A binder for the small ribosomal subunit protein uS7c has to fit a chemically mixed site, where helices, strands and loops place aromatic and aliphatic side chains beside charged ones. The problem is to bury nonpolar surface without stranding polar groups away from water.

The target sequence is: MSRRKLSKKRIFKKDPFYNNELIQIIINRIMKKGNKALARKIIYRSLKDIELVTKQDPIKIVEQAVSNVTPFVEIRSRRLGGSTTQIPVFINNERGVTLAIRWLFQASKNKAGNKYSIIKRLSSEIVNASNGMGEAIKKRDEMHRMAEANKTIVKYNVL

The starting design, a helical minibinder, is: MRPLTDEELQRVARILRRAIDDGWDALSPSDKAAVERFAEYYIEKHGPEARGLFRHLVSRLRALKDPNTPEWEKERTRESLKYAIMALFIGAVE

Structure prediction before any mutation:
């Protein structure tokens, strides 16, 4: 007999194939308007491609990629005295991971004219990000540079 | 609670800069208490959701001294923590 009953757990805390929480978060985040089946197809096929290319555990590659892309700050616009000012905000890990997943997926979609499938583009972007390279990493670095440009708001030397 | 003075804020800034170099656990109990007072002020100002931010900050400061963390990851974390700390001070004085 099973030692665990299903009745009180949220079924979707972990993905059904790899039993991994991060993979389920990725699937949920890239899903468009309830089309979870398409999101799963894209993700699981990308994971298979990652395994074939790297000869490594694709879950570790994805975890490393998301960790590398996850920012600690984001820029939020605020109106001050009739002008728009960009203010850096320290963000929690959940928000940071959400941004990282968004940037990884956007980078895979932004290759207009690219002859590779979305699956191959996403797998390549994830592998690059796991090595600290790629368009999602550039986006994270851009966010940090914009935060640096606003350091004059703080009169204390924290850097 | 009353706002922190400029002197109190400057002290916390120096403590957090040192924690980037030496890690959270190297801080004295007095220095940790100063950071915790800053965290309480920030949480009172911005709401209880901010409590998770300080747990995240401490976790990342500890990771800098974890022997299982690669050096390239530690360096990326140091860079990110500088921006996170700057953002915390902007939110504290805003």
């Amino acid at each position: 007999m099973s030692r665990r009953k299903l009745s009180k757990k949220r079924i979707f805390k972990k993905d059904p194939f790899y039993n991994n929480e991060l993979i389920q978060i990725i699937i949920n985040r890239i899903m468009k308007k309830g089309n979870k089946a398409l999101a799963r197809k894209i993700i699981y096929r990308s994971l298979k491609d990652i395994e074939l290319v790297t000869k490594q555990d694709p879950i570790k590659i994805v975890e490393q990629a998301v960790s590398n892309v996850t920012p600690f700050v984001e820029i939020r616009s605020r109106r001050l005295g009739g002008s728009t000012t960009q203010i850096p905000v320290f963000i929690n890990n959940e928000r940071g991971v959400t941004l990282a997943i968004r940037w990884l997926f956007q980078a895979s979609k932004n290759k207009a004219g690219n002859k590779y499938s979305i699956i191959k583009r996403l797998s390549s972007e994830i592998v690059n990000a796991s090595n600290g390279m790629g368009e999602a990493i550039k986006k994270r670095d851009e966010m940090h540079r914009m935060a640096e440009a606003n350091k004059t708001i703080v009169k204390y030397n924290v850097l | 609670m009353r706002p922190l003075t400029d002197e109190e804020l400057q002290r916390v800034a120096r403590i957090l800069r040192r924690a980037i170099d030496d890690g959270w656990d190297a801080l004295s109990p007095s220095d940790k208490a100063a950071v915790e007072r800053f965290a309480e002020y920030y949480i009172e100002k911005h709401g209880p959701e901010a409590r998770g931010l300080f747990r995240h900050l401490v976790s990342r400061l500890r990771a800098l001294k974890d022997p299982n963390t690669p050096e390239w990851e530690k360096e990326r974390t140091r860079e990110s923590l500088k921006y996170a700390i700057m953002a915390l001070f902007i939110g504290a004085v805003e």

All structures and outcomes here are computed predictions, untested by experiment. Each variant is made from the baseline, the best design so far. Mutated residues always belong to the binder.

The first variant changes Ala92 to Val on helix 4, where the alanine has no steady contact with the target. So, Val92 versus the baseline: they are predicted to bind about equally. Valine finds no steady partner either, which may explain the tie, although the binder shifts. Ala92 stays.

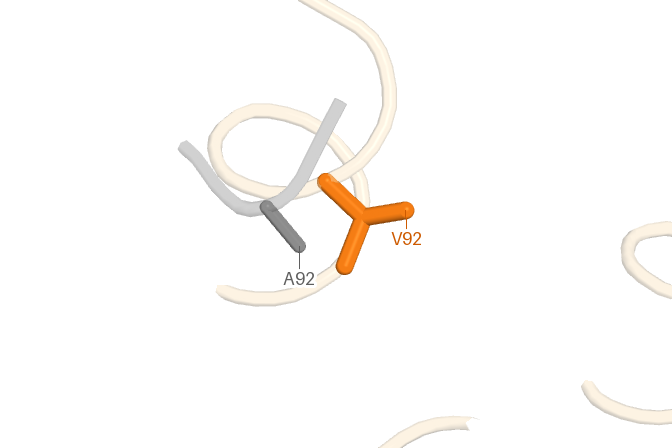
Ala92 to Val, with the old side chain gray and the new one orange; target residues, blue in close-ups, are here too distant to draw. The close-ups each come from a single predicted structure, whose polar contacts are dashed; a bond that most other predictions lack is treated as absent in the text.

On helix 1, Asp6 to Phe and Gln10 to Tyr alter residues that respectively hydrogen-bond to and lie against target Tyr156. With these mutations, the binder is expected to bind far less tightly. No reliable placement emerges. The loss of aspartate's hydrogen bond or the added bulk could be responsible, and neither mutation is kept.

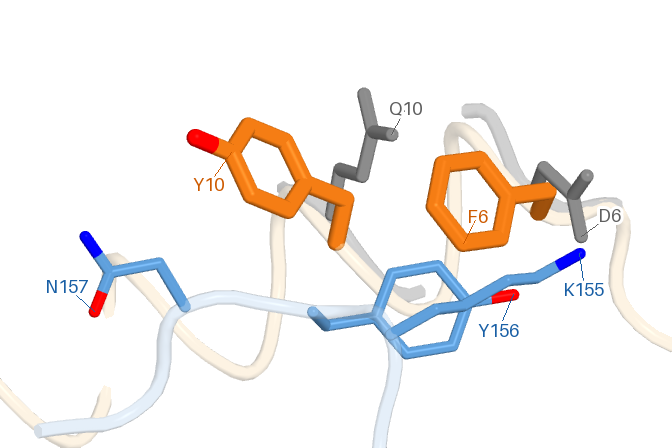
Asp6 to Phe and Gln10 to Tyr, laid onto the baseline pose beside target Lys155, Tyr156 and Asn157.

His56 to Trp enlarges a helix 3 residue that touches target Phe90 and Asn93. It seems from the prediction that this variant binds more strongly than the baseline. Tryptophan rests on target Phe90, and the binder shifts, bringing its Glu79 and Tyr83 against target Phe72 and taking its Arg76 away from the like-charged target Arg140. The broader ring probably buries more nonpolar surface. This becomes the baseline.

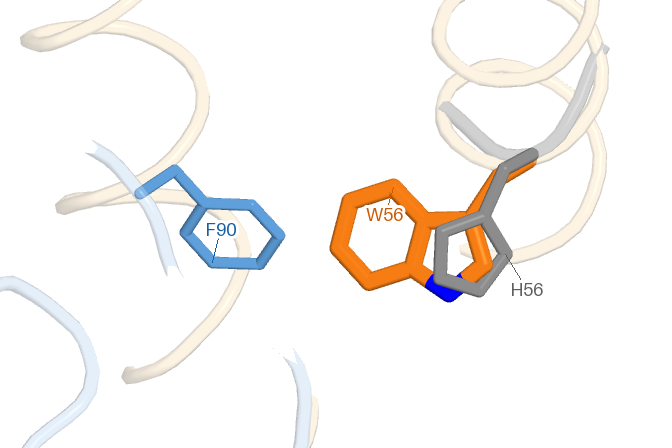
His56 to Trp beside target Phe90, with the old binder laid onto the new pose.

Val93, at the end of helix 4, lies against target Thr152 and Tyr156. Following Val93 to Met, the binder is predicted to bind far less tightly. Methionine keeps both partners, but the binder's neighboring Glu94 loses its hydrogen bonds to target Asn150 and Thr152. The longer chain may disturb the fit of the helix end. Val93 stays.

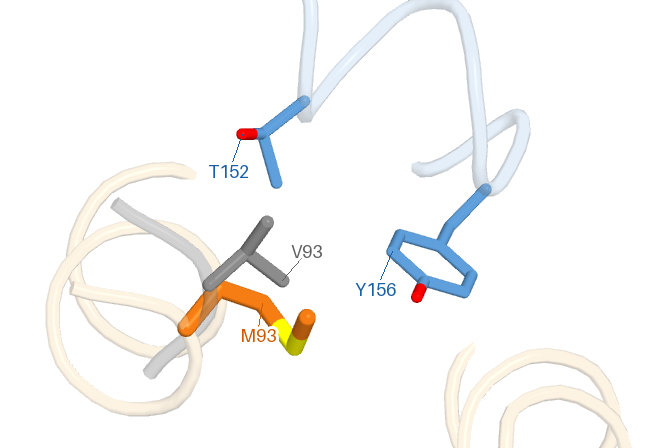
Val93 to Met beside target Thr152 and Tyr156.

Tyr83 to Lys and Met86 to Arg both alter helix 4. The tyrosine touches target Phe72, Val73 and His144 and hydrogen-bonds to Glu148, while the methionine meets target Glu148 and Ile153. Relative to the baseline, this variant is predicted to bind far worse. Its position on the target becomes uncertain. Charged side chains are plausibly costly to bury on this partly nonpolar surface, even near a glutamate. Both mutations are dropped.

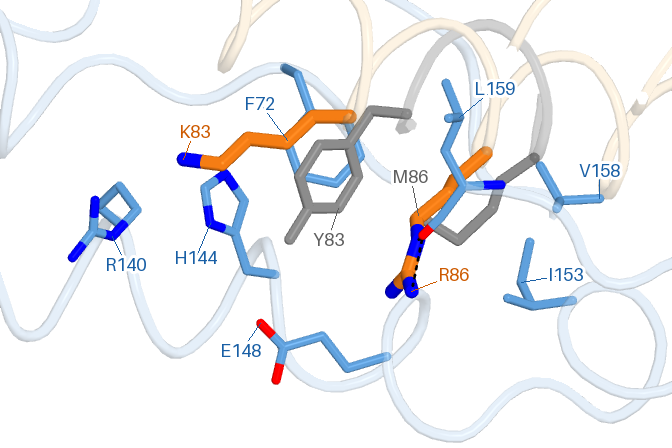
Tyr83 to Lys and Met86 to Arg among target residues including Phe72, His144, Glu148 and Ile153.

Ile85 to Leu and Ala87 to Val modify the same helix, where the isoleucine grazes target Val158 and the alanine sits on target Phe90. So, this variant versus the baseline: predicted binding is much weaker. Leucine still grazes Val158, and valine adds target Val89, so the contacts do not explain the result. Valine's branched side chain may suit the helix poorly. The baseline stands.

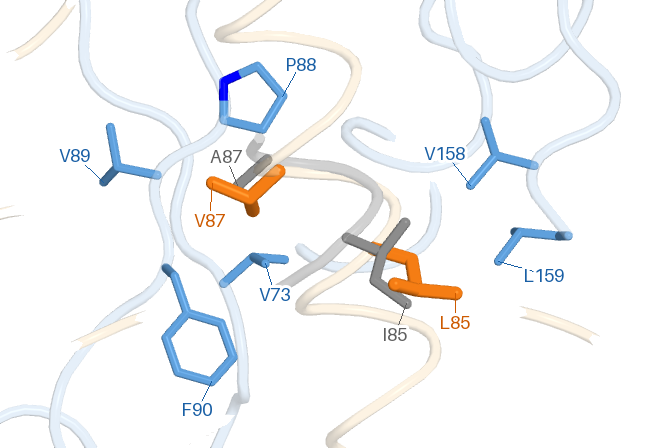
Ile85 to Leu and Ala87 to Val near target residues including Val89, Phe90 and Val158.

Ala13 to Phe and Ala84 to Phe replace methyl groups with rings. Ala13, on helix 1, lightly brushes target Tyr156, Asn157 and Val158; Ala84, on helix 4, contacts target Phe90. With both mutations, the binder is expected to bind far less tightly. It has no dependable pose, perhaps because one or both rings lack room. The alanines stay.

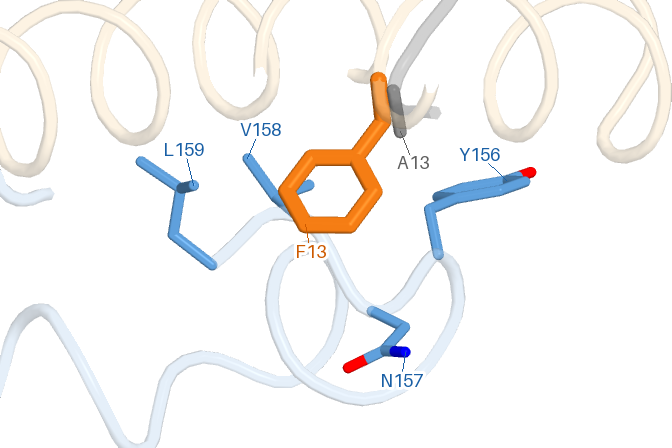
Ala13 to Phe, laid onto the baseline pose beside target Tyr156, Asn157, Val158 and Leu159.

Gln10 to Asn shortens a side chain touching target Tyr156, while Arg76 to Phe replaces a helix 4 residue touching target Phe72. It seems that this variant, as modelled, binds more strongly than the baseline. Asn10 keeps its partner, and Phe76 settles against target Asn68, Gly132, Ile137 and Arg140. In the shifted pose, binder Ser80 hydrogen-bonds to Arg140, and binder Trp56 moves from target Phe90 to Phe72. A neutral ring likely suits the surroundings of Arg140 better than another positive charge, though Asn10 may contribute. Both mutations enter the baseline.

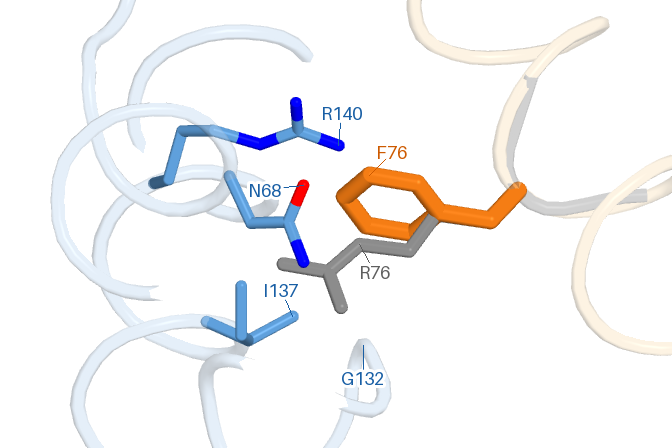
Arg76 to Phe among target Asn68, Gly132, Ile137 and Arg140, with the old binder laid onto the new pose.

Phe54 to His changes a helix 3 residue with no steady target contact. It comes with Tyr83 to Thr, where the tyrosine touches target Phe72 and His144 and hydrogen-bonds to Glu148. Following these mutations, the binder is predicted to bind far less tightly. Thr83 meets target Val73 and Ala147 instead, and the shifted binder loses Phe76 contacts. Threonine is probably too short to replace tyrosine, although His54 could also unsettle the fold. Neither is kept.

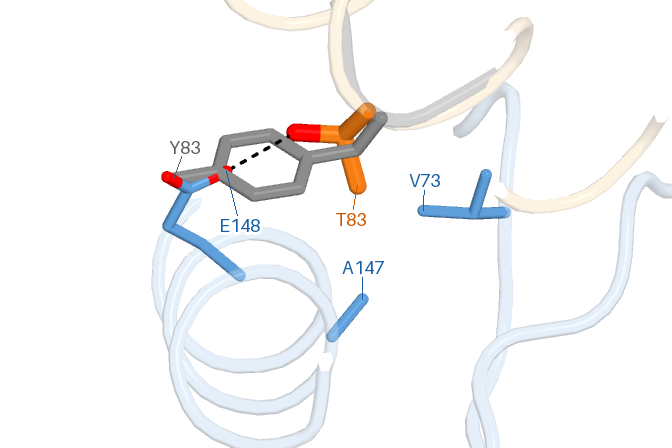
Tyr83 to Thr near target Val73, Ala147 and Glu148, with the old binder laid onto the new pose.

Asp6 to Glu and Asn10 to Tyr revisit helix 1. Asp6 now forms a salt bridge with target Lys155 and a hydrogen bond to target Tyr156, which Asn10 also touches. Relative to the baseline, the pair is computed to bind far worse. The binder shifts, and neither new residue holds a steady contact. Glutamate preserves the charge, so its extra length or tyrosine's bulk may be at fault. Both are discarded.

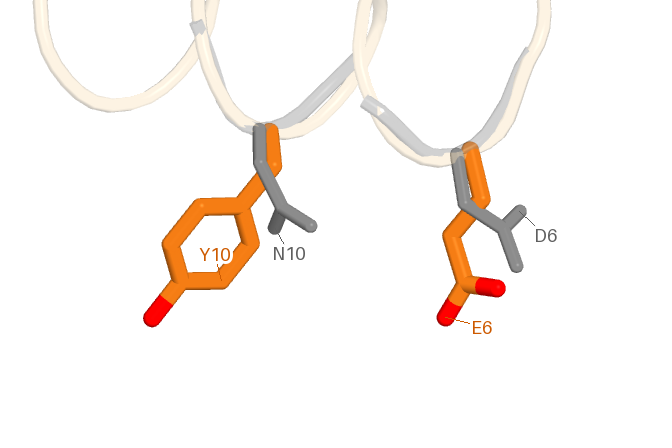
Asp6 to Glu and Asn10 to Tyr, with the old binder laid onto the new pose and no target residue near enough to draw.

Leu9 to Ala trims a helix 1 residue lying on target Tyr156, and Ala84 to Lys lengthens one now against target Phe72. So, this variant versus the baseline: modelled binding is much weaker. Both positions keep their partners, leaving the cause unclear. Reduced coverage of Tyr156 and burial of lysine's charge are both plausible. The baseline is unchanged.

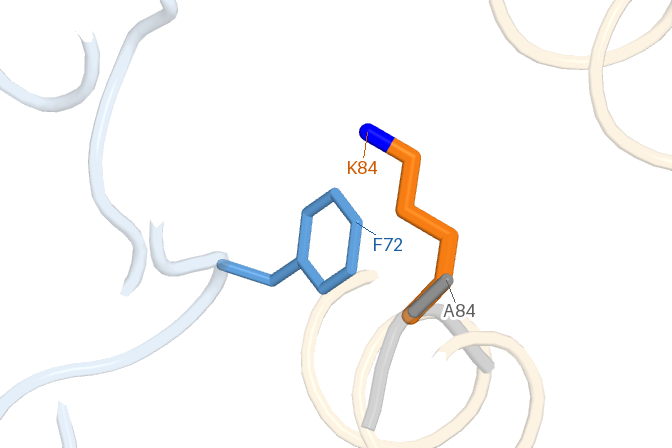
Ala84 to Lys beside target Phe72.

Arg17 to Tyr alters a helix 1 residue touching target Val158, and Leu57 to Tyr a helix 3 residue now without a steady target partner. With these mutations, the binder is expected to bind far less tightly. The pose shifts, and neither tyrosine engages the target consistently. The contacts offer little explanation for so large a loss, and the variant is set aside.

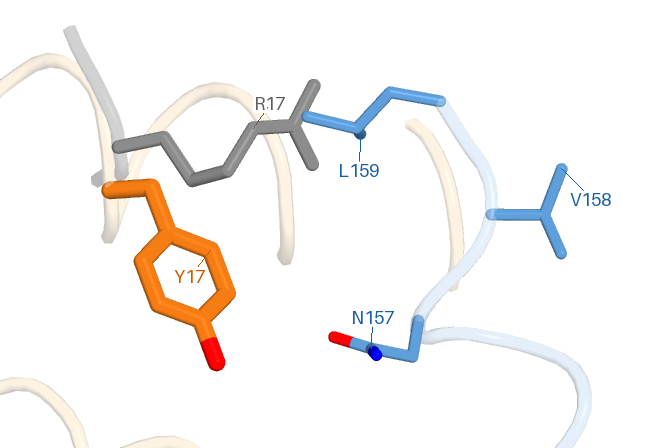
Arg17 to Tyr near target Asn157, Val158 and Leu159.

Met86 to Trp and Ala87 to Met enlarge neighbors on helix 4. Met86 now touches target Pro88, Ala147, Lys151 and Val154, and Ala87 touches target Phe72 and Phe90. It seems from the prediction that this variant binds less strongly than the baseline. It adopts a different pose, with Trp86 on target Glu148 and Met87 against target Phe90, Glu148 and Lys151. The combined bulk may not fit the earlier arrangement. Neither mutation is retained.

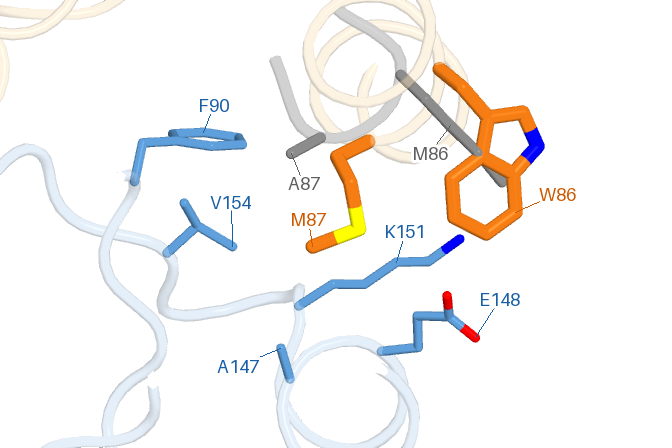
Met86 to Trp and Ala87 to Met near target Phe90, Glu148 and Lys151, with the old binder laid onto the new pose.

Glu73 to Thr, at a helix 4 position lacking steady target contact, accompanies Ala87 to Trp, where the alanine meets target Phe72 and Phe90. Following these mutations, the binder is predicted to bind far less tightly. It cannot be placed with confidence. Crowding at position 87 would agree with the valine and methionine variants, though each carries a second mutation. The baseline stands.

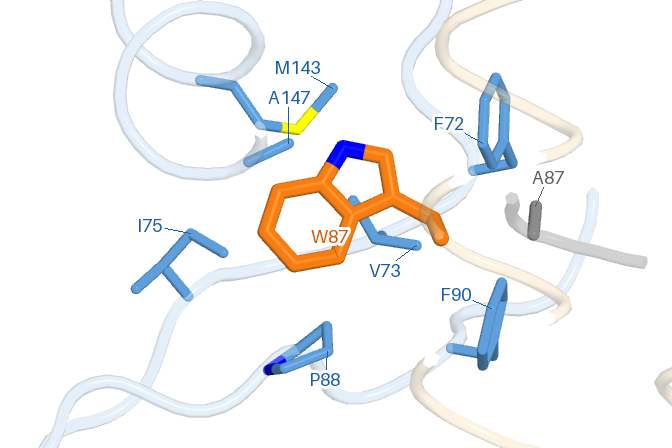
Ala87 to Trp among target residues including Phe72, Val73, Pro88 and Phe90.

Arg17 to Thr shortens the residue on target Val158, and Met86 to Phe replaces the one against target Pro88, Ala147, Lys151 and Val154. Relative to the baseline, this variant is predicted to bind better. Thr17 makes no steady contact. Phe86 keeps methionine's partners and adds target Val73, Asn157 and Leu159, while binder Tyr83 also reaches Leu159. A rigid ring smaller than tryptophan's probably fills this pocket well, although Thr17 may share the credit. Both mutations are kept.

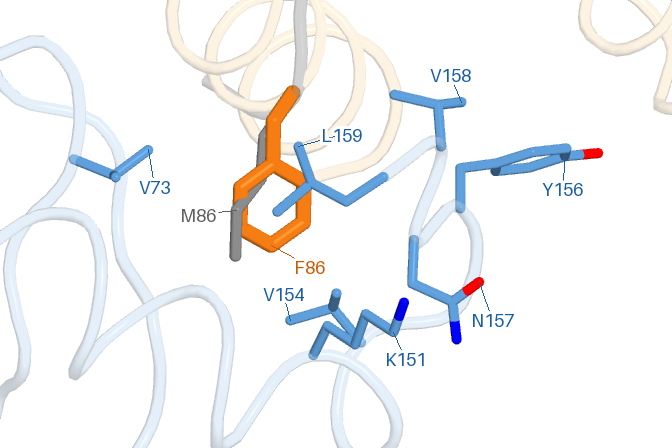
Met86 to Phe among target residues including Val73, Lys151, Val154, Asn157 and Leu159.

The best design therefore carries Gln10 to Asn, Arg17 to Thr, His56 to Trp, Arg76 to Phe and Met86 to Phe. It is predicted to bind far better than the start, with a confidently modelled interface.

Its sequence is: MRPLTDEELNRVARILTRAIDDGWDALSPSDKAAVERFAEYYIEKHGPEARGLFRWLVSRLRALKDPNTPEWEKEFTRESLKYAIFALFIGAVE

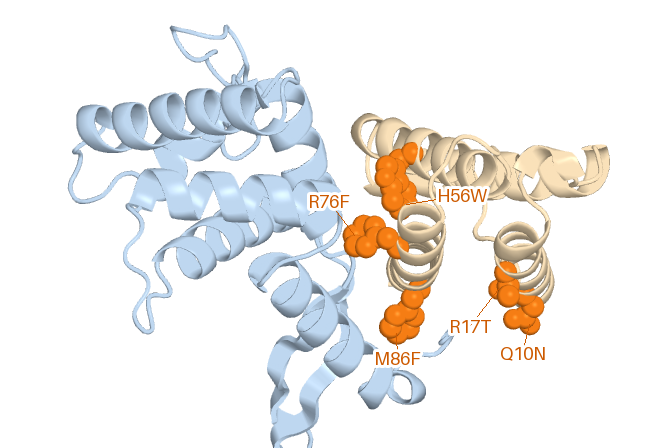
The final complex, with the target pale blue, the binder pale orange and side chains that differ from the start as orange spheres.

The predictions favor an interface carried by binder helix 4, with aromatic rings at selected positions. Phe76 lies by target Ile137 and Arg140, Tyr83 combines packing on target Phe72 with a hydrogen bond to Glu148, and Phe86 fits between target Pro88, Ala147 and the C-terminal loop. Binder Phe89, Ile90 and Val93 extend the nonpolar face. From helix 3, Trp56 covers target Phe72, and it is the only improvement tested alone. From helix 1, a short acidic Asp6 pairs with target Lys155 and joins nonpolar Leu9 in holding target Tyr156.

The predictions also favor keeping alanine at binder positions 84 and 87 and disfavor methionine at 93. On the evidence of paired mutations, they argue against replacing Asp6 or Tyr83, placing tyrosine at 10, or introducing positive charge at 83, 84 or 86. Added bulk appears to help only where the target has room and suitable chemistry to receive it.